Biochemist: The target is acyl carrier protein from Bacillaceae, and the binder is a nanobody.

Target sequence: MINQEKKDHILSLIAEIADIQKDDIKDESTFEEIGMDSLMALELAVRIEREFEVFIQEEELMNLRKVEDVFLFVEQGGFID

Starting nanobody: QVQLVESGGGLVQAGGSLRLSCAASGFTFSLNGFHWYRQAPGKEREWVAAISARTGKTHYADSVKGRFTISRDNAKNTVYLQMNSLKPEDTAVYYCNVRAYSDDDVVGLYWGQGTQVTVSA

Predicted complex (target, then binder):
């Protein structure tokens, strides 16, 4: 289970990158709904890899569509078998 | 300007070894994780290995686990892929890959030009 501290940190990154309020983001929010375009998603990937020491393959990045997808990815340590 | 340059490829017999290098410039090397990918003729590009940004944690595709080792030298801004016990199916162009902010603070996805590895039976 991803802990609340990591979850809050991820939400703060998304809010910063998408220039929105953290409280406006729900777990089920889609990147489209919160205005996250492909360049913003790339920026998020850089920050997540750096700060959580995880690995994001290109195919995995393309499959991140919702905020909760990021939580699950970080919880798994960056790779799905 | 971000630049990745692979080297060290070549022709080798099955069972042999090669060490690939990826020289990087134009961004802060030590803040980023790196990946190796490979692409055989007529096939999709395939992920091979990764090394993390800070602690040097490594991860490998099942097909290379135990035979390949990714490493980094932050003082030389270089990532390595040591390939041992090579098999004909390892034949491919090998690419290093990074997602990074450039020295101009522009985020980007960067690939090297690739280095050919050919493993003969």
């Amino acid at each position: 289970m991803i802990n609340q501290e990591k979850k809050d940190h991820i939400l703060s990154l998304i809010a910063e990158i998408a220039d929105i309020q953290k409280d406006d983001i729900k777990d089920e929010s889609t990147f489209e709904e919160i205005g996250m375009d492909s360049l913003m998603a790339l920026e998020l990937a850089v920050r997540i890899e750096r700060e959580f020491e995880v690995f994001i393959q290109e195919e995995e990045l393309m499959n991140l569509r919702k905020v909760e997808d990021v939580f699950l990815f970080v919880e798994q340590g960056g790779f799905i078998d | 300007q971000v630049q990745l340059v692979e080297s060290g490829g070549g022709l080798v017999q099955a069972g042999g070894s090669l060490r690939l290098s990826c020289a990087a410039s134009g961004f802060t090397f030590s803040l980023n994780g790196f990946h190796w990918y490979r692409q055989a003729p007529g096939k999709e590009r395939e992920w091979v290995a990764a090394i993390s940004a800070r602690t040097g944690k490594t991860h490998y595709a099942d097909s290379v686990k135990g035979r390949f080792t990714i490493s980094r030298d932050n003082a030389k801004n270089t990532v390595y892929l040591q390939m041992n016990s090579l098999k004909p199916e390892d034949t491919a162009v090998y690419y290093c890959n990074v997602r990074a902010y450039s020295d101009d603070d522009v985020v980007g996805l960067y690939w090297g030009q690739g280095t050919q590895v050919t493993v003969s039976a």

Structural biologist: Every structure and outcome here reflects how a prediction model sees the interface, and none is a laboratory measurement.

Biochemist: Numbering sequentially along each chain, what does Tyr101→His do in the nanobody's CDR3?

Structural biologist: It scores below the starting design, our reference. Tyrosine hydrogen-bonds to target Glu43 and rests against both Glu43 and Val46 on a helix. The smaller histidine keeps the Glu43 interactions but loses Val46. Nanobody Leu31 also loses its backbone hydrogen bond to target Arg50.

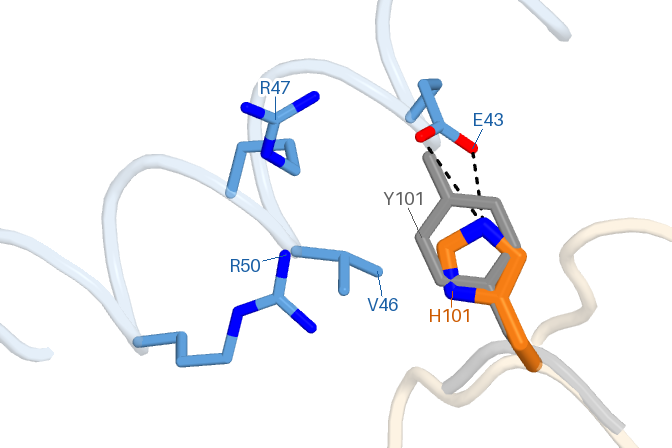
Tyr101→His near target Glu43 and Val46, with the old side chain gray, the new one orange and target residues blue. Here and below, any dashes link polar atoms that lie close in one sampled model; the text goes by what most predictions agree on, which may be fewer bonds.

Biochemist: And Tyr101→Phe?

Structural biologist: That is a predicted loss. The ring still covers target Glu43 and Val46, but without a hydroxyl it cannot hydrogen-bond to Glu43. The bond from nanobody His35 to target Glu49 also goes. Tyrosine seems to combine what histidine and phenylalanine each offer in part.

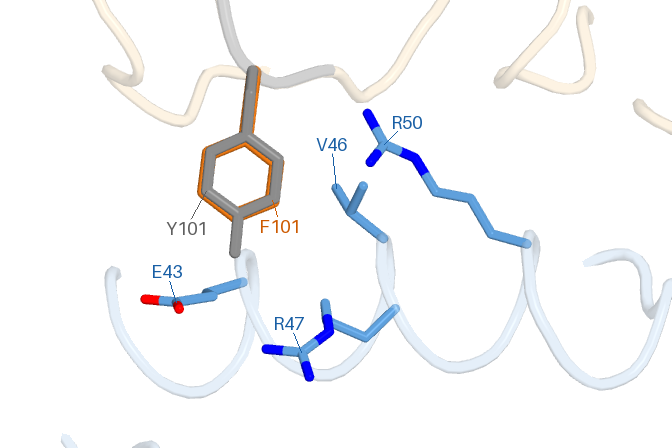
Tyr101→Phe beside target Glu43 and Val46.

Biochemist: What about Ser52→His in CDR2?

Structural biologist: It underperforms in silico. Serine hydrogen-bonds to Glu53 and touches Phe55, both in a target loop. Histidine lies against both, but bonds to the backbone of target Glu49 instead. Nanobody Arg54 and Thr55 lose their hydrogen bonds to Glu53 too, so the ring probably disrupts a network that needs a small residue.

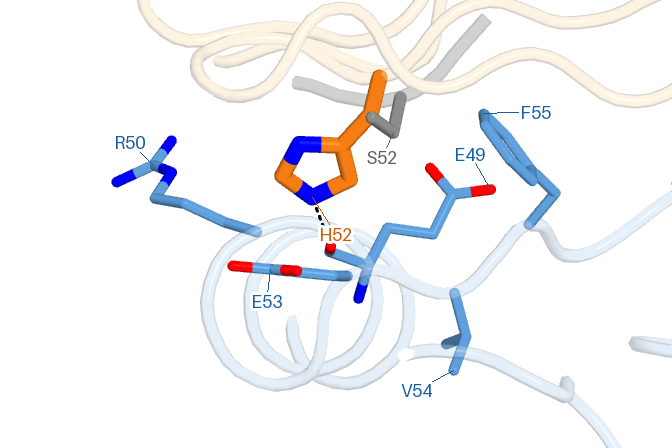
Ser52→His with target Glu49, Glu53 and Phe55.

Biochemist: Back in CDR3, how does Val107→Thr fare?

Structural biologist: It scores far below the reference. Valine nestles against target Leu39, Leu42 and Glu43, whereas the mutant has no reliable placement on the target. Threonine has nearly the same shape, so the likely problem is a polar hydroxyl facing those leucines.

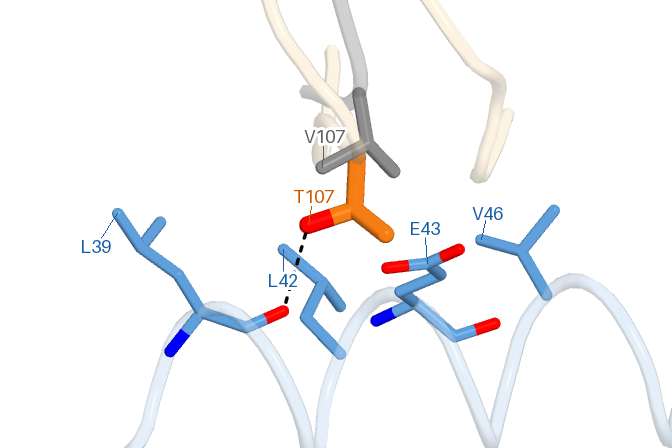
Val107→Thr among target Leu39, Leu42 and Glu43.

Biochemist: Asn97→Gly, at the base of CDR3?

Structural biologist: It is predicted to be deleterious, although neither residue consistently touches the target. Nanobody His35 loses its bond to target Glu49, and Ser52 leaves target Phe55 while framework Trp47 meets it. Glycine may loosen the loop's base, but the local contacts give no explanation.

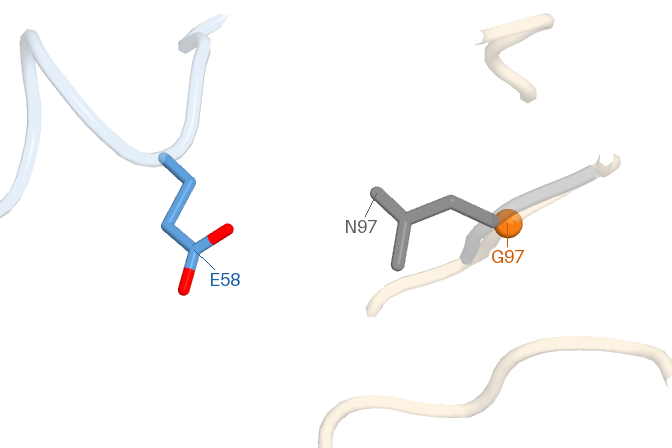
Asn97→Gly, shown with target Glu58.

Biochemist: What happens with Ile51→Phe in CDR2?

Structural biologist: The predicted loss is large. Isoleucine only grazes target Phe55, yet the model cannot settle on a complex for the mutant. This position usually points into the nanobody's core, where a ring might distort CDR2.

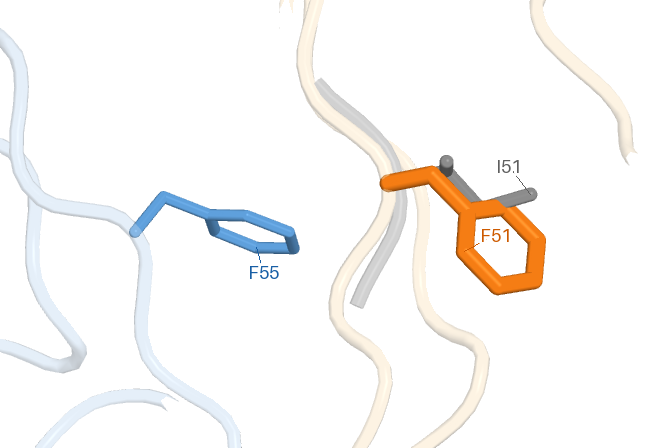
Ile51→Phe laid onto the reference pose, near target Phe55.

Biochemist: And Tyr101→Ile?

Structural biologist: That mutant is far less likely to bind, by the model. Tyrosine's contacts with target Glu43 and Val46 give way to an uncertain pose. Isoleucine has neither a flat ring nor a hydrogen-bond donor in its side chain, so hydrophobicity alone appears insufficient.

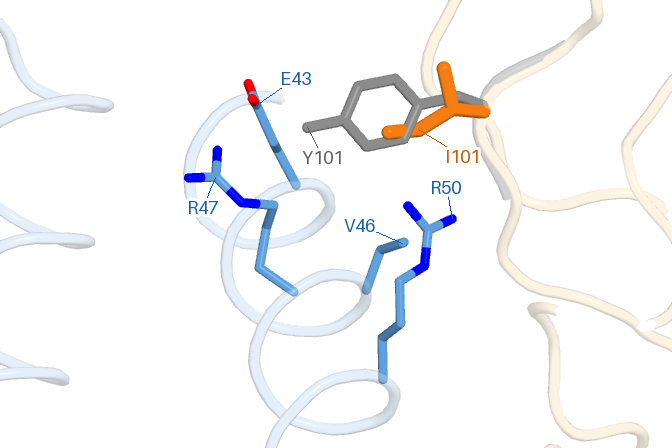
Tyr101→Ile next to target Glu43 and Val46.

Biochemist: How about Arg99→Trp, also in CDR3?

Structural biologist: It underperforms badly in silico. Arginine forms salt bridges with target Glu49 and Glu58, hydrogen-bonds to the Ile56 backbone, and lies along Leu42 and Ile56. With tryptophan, no trustworthy arrangement emerges. Its broad, rigid ring may not fit where a slender chain does.

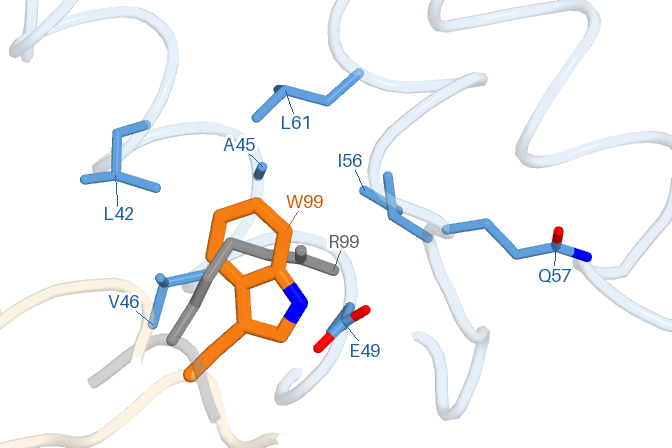
Arg99→Trp amid target Leu42, Glu49 and Ile56.

Biochemist: What does Tyr101→Asp give?

Structural biologist: A large predicted loss, with the docking left uncertain. Aspartate removes the ring that covers target Val46 and would put a negative charge near target Glu43. Both nonaromatic replacements fare much worse than tyrosine, and the aromatic ones lose less, suggesting that the ring matters most.

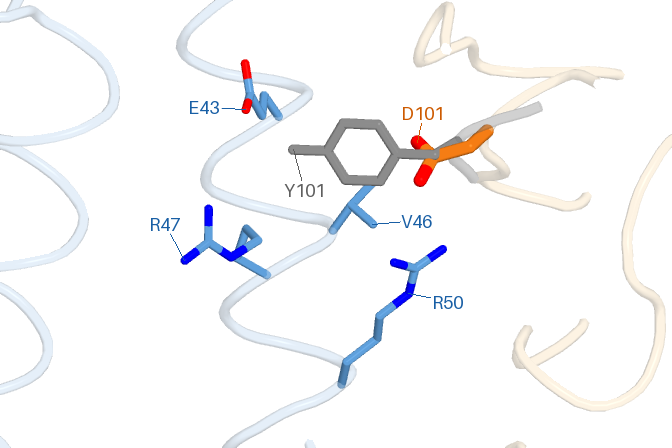
Tyr101→Asp by target Glu43 and Val46.

Biochemist: And Arg54→Gly in CDR2?

Structural biologist: It is predicted to be about neutral, so arginine stays. Arginine leans on target Glu53 and bonds to it through the backbone, while glycine only brushes it. Those contacts seem dispensable, perhaps because nanobody Ser52 and Thr55 still hold Glu53.

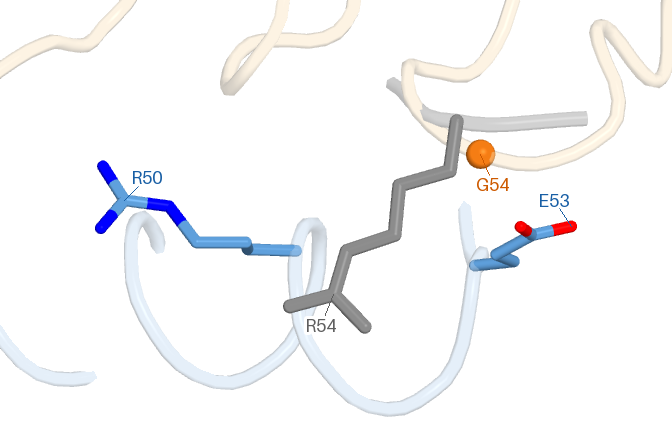
Arg54→Gly with target Arg50 and Glu53.

Biochemist: Where does Val107→Pro land?

Structural biologist: It scores below the reference. Proline keeps target Glu43 but loses Leu39 and Leu42. Nanobody Tyr101 picks up target Arg47, but Leu109 leaves target Leu42, and the hydrogen bonds from nanobody Leu31 and His35 disappear. Proline's constrained backbone may reshape CDR3, pulling it off the hydrophobic patch.

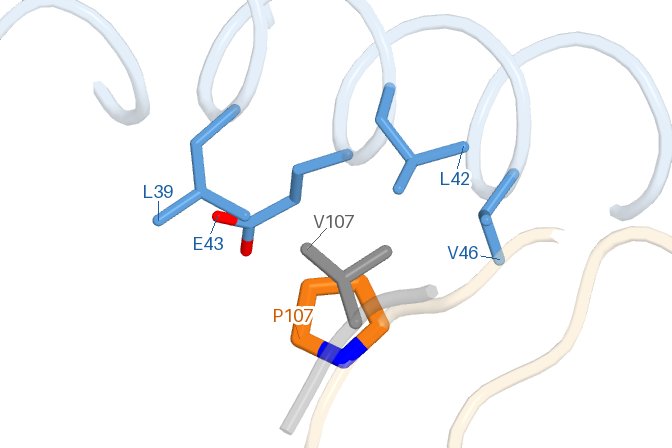
Val107→Pro facing target Leu39, Leu42 and Glu43.

Biochemist: And Val107→Arg?

Structural biologist: That is predicted to be strongly deleterious, and the model finds no dependable pose. Arginine could in principle pair with target Glu43, but it replaces valine's compact contact with the leucines by a long, charged chain. Like threonine, it is probably too polar here.

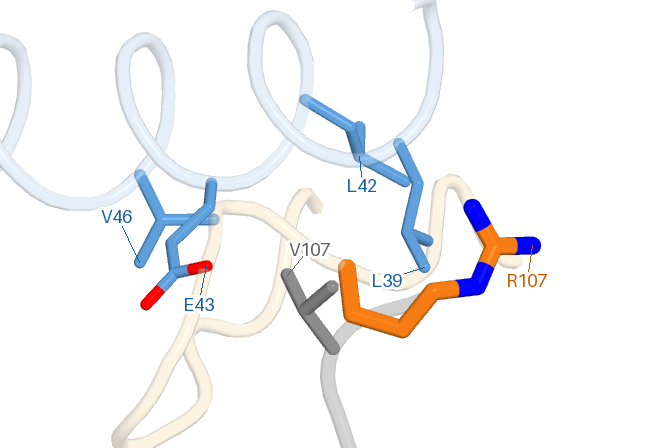
Val107→Arg laid onto the reference pose, by target Leu39, Leu42 and Glu43.

Biochemist: What about Ile51→Tyr?

Structural biologist: It scores far below the reference, with no convincing complex. Losing isoleucine's slight touch on target Phe55 hardly explains that. As with phenylalanine, I suspect the ring strains the nanobody's own structure.

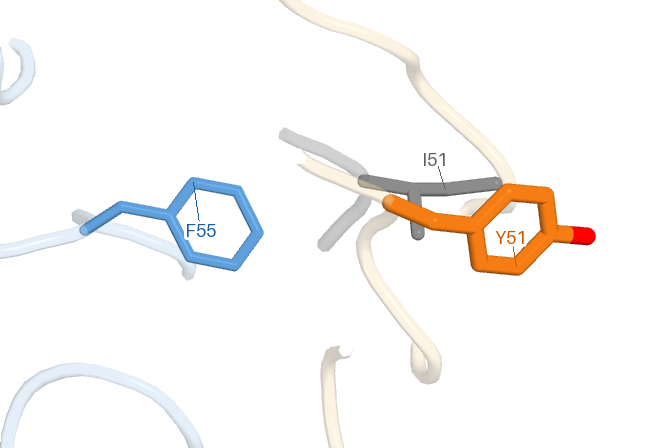
Ile51→Tyr near target Phe55.

Biochemist: How does Arg99→Met do?

Structural biologist: It outperforms the reference by a wide margin in silico and takes its place. Arginine's salt bridges and its bond to the target backbone go. Methionine keeps contact with target Leu42 and Ile56 and adds close packing with Ala45 and Glu49. Despite the glutamates, this site appears largely hydrophobic. Burying arginine's charge may cost more than the salt bridges repay, while methionine can thread in where tryptophan seems too bulky.

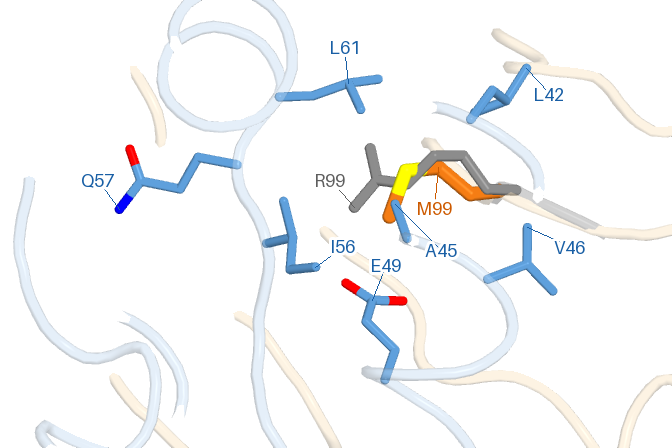
Arg99→Met among target Leu42, Ala45, Glu49 and Ile56.

Biochemist: With Met99 in place, what does Leu109→Ser do in CDR3?

Structural biologist: It makes the nanobody less likely to bind, by the model. Leucine sits against target Leu42 and Glu58, and serine scarcely reaches either. The short, polar side chain probably leaves part of the hydrophobic patch uncovered.

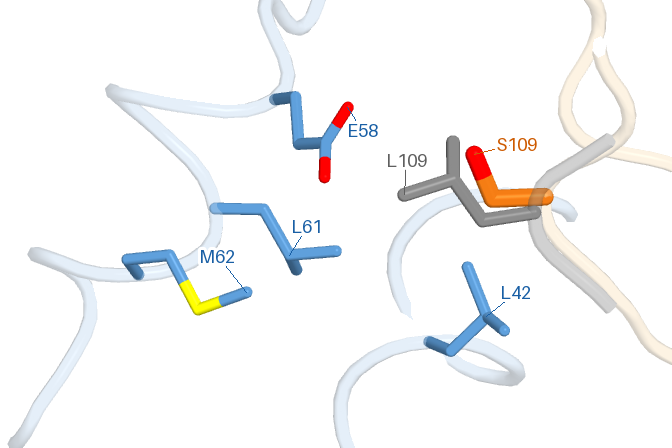
Leu109→Ser beside target Leu42 and Glu58.

Biochemist: And His59→Asp in CDR2?

Structural biologist: That is a predicted gain, and it joins Met99 in the reference. Histidine touches target Phe55 and Phe79, while aspartate keeps only Phe55. Nanobody Met99 also loses target Ile56. The contacts don't explain this improvement, especially with a negative charge added against an acidic target.

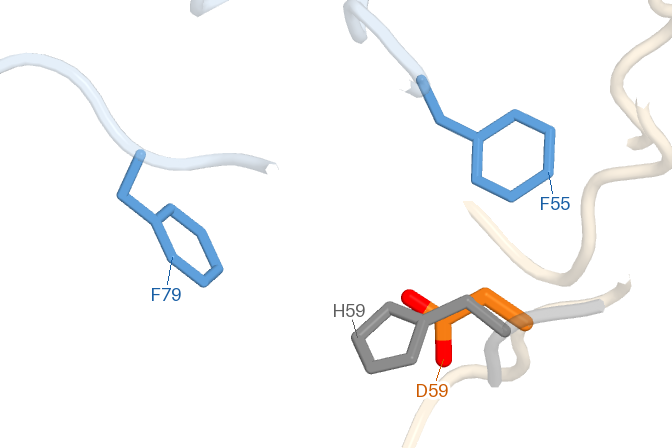
His59→Asp with target Phe55 and Phe79.

Biochemist: What about Met99→Ile?

Structural biologist: It underperforms the reference in silico. Methionine contacts target Leu42, Ala45 and Glu49, whereas isoleucine keeps only Ala45 and picks up Val46. Nanobody Leu109 loses target Leu42 as well. Shape evidently matters alongside hydrophobicity, and the shorter, branched chain probably lacks methionine's reach.

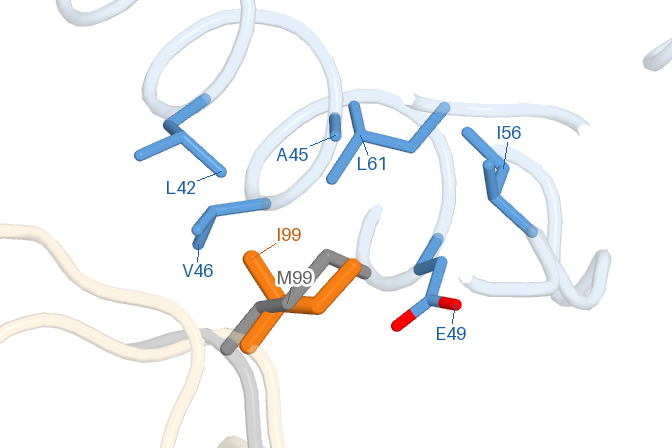
Met99→Ile amid target Leu42, Ala45, Val46 and Glu49.

Biochemist: In CDR1, how does Leu31→Glu fare?

Structural biologist: It scores about level with the reference, so leucine remains. The backbone hydrogen bond to target Arg50 persists, and a salt bridge replaces leucine's packing against that arginine. The trade seems even, perhaps because water competes for an exposed charge pair.

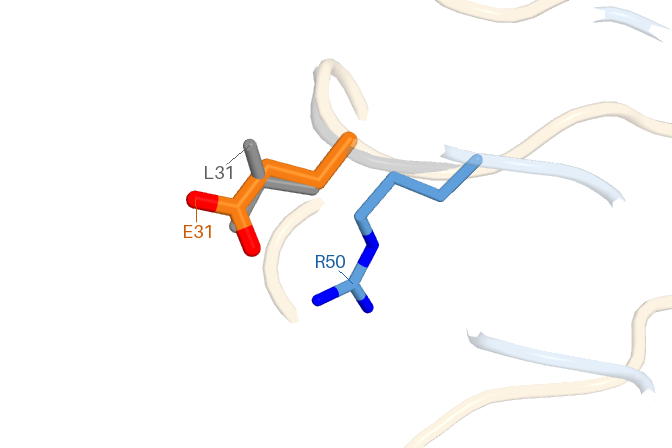
Leu31→Glu next to target Arg50.

Biochemist: And Gly33→Ala, also in CDR1?

Structural biologist: It is predicted to be beneficial and enters the reference. Glycine only skims target Glu49, while alanine's methyl group meets both Glu49 and Phe55. It probably fills a small gap, enough to outweigh nanobody Val107 losing contact with target Leu39.

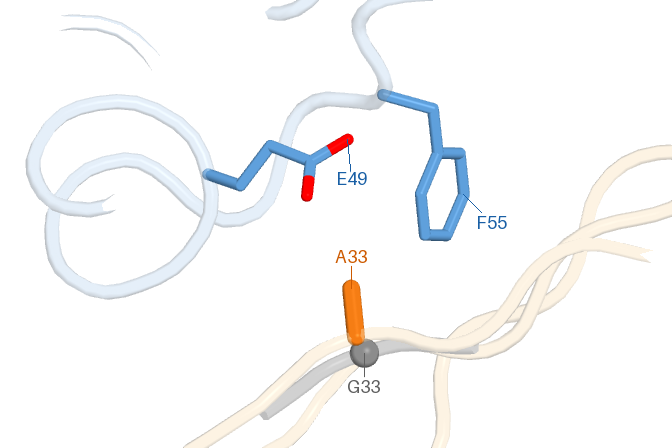
Gly33→Ala with target Glu49 and Phe55.

Biochemist: Which design comes out best overall?

Structural biologist: The one carrying Gly33→Ala + His59→Asp + Arg99→Met. It scores far above the starting nanobody and has a confidently predicted interface, though whether it really binds is unknown.

Final nanobody: QVQLVESGGGLVQAGGSLRLSCAASGFTFSLNAFHWYRQAPGKEREWVAAISARTGKTDYADSVKGRFTISRDNAKNTVYLQMNSLKPEDTAVYYCNVMAYSDDDVVGLYWGQGTQVTVSA

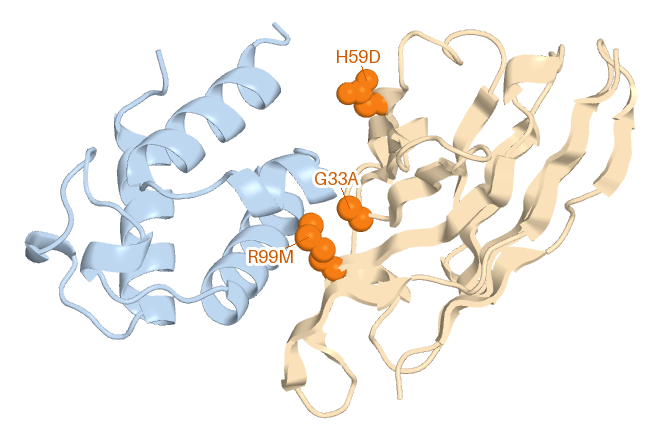
The whole final complex, with the target pale blue, the nanobody pale orange and side chains that differ from the start as orange spheres.

Biochemist: So what does this target want from a binder?

Structural biologist: The predictions favor nonpolar side chains of the right shape over the target's helical patch at Leu42, Ala45 and Val46. In the nanobody, that means slender methionine at 99, compact valine at 107, leucine at 109 and an aromatic ring at 101, with tyrosine the best of those tried.

Around target Glu49, Glu53 and Phe55, they favor small residues and hydrogen bonds. Nanobody Ala33 fits against Glu49 and Phe55, His35 bonds to Glu49, and Ser52 and Thr55 hold Glu53. Asp59 is preferred over histidine for unclear reasons. Nanobody framework residues Tyr37, Arg45 and Trp111 meet target Glu58, though none is varied here, and positions 31 and 54 tolerate the changes tried.

The predictions disfavor bulky rings at nanobody positions 51, 52 and 99, polar residues at 107 and 109, proline at 107, glycine at 97 and loss of the ring at 101. Although the target is acidic, they favor a close hydrophobic fit over the salt bridges arginine makes at 99.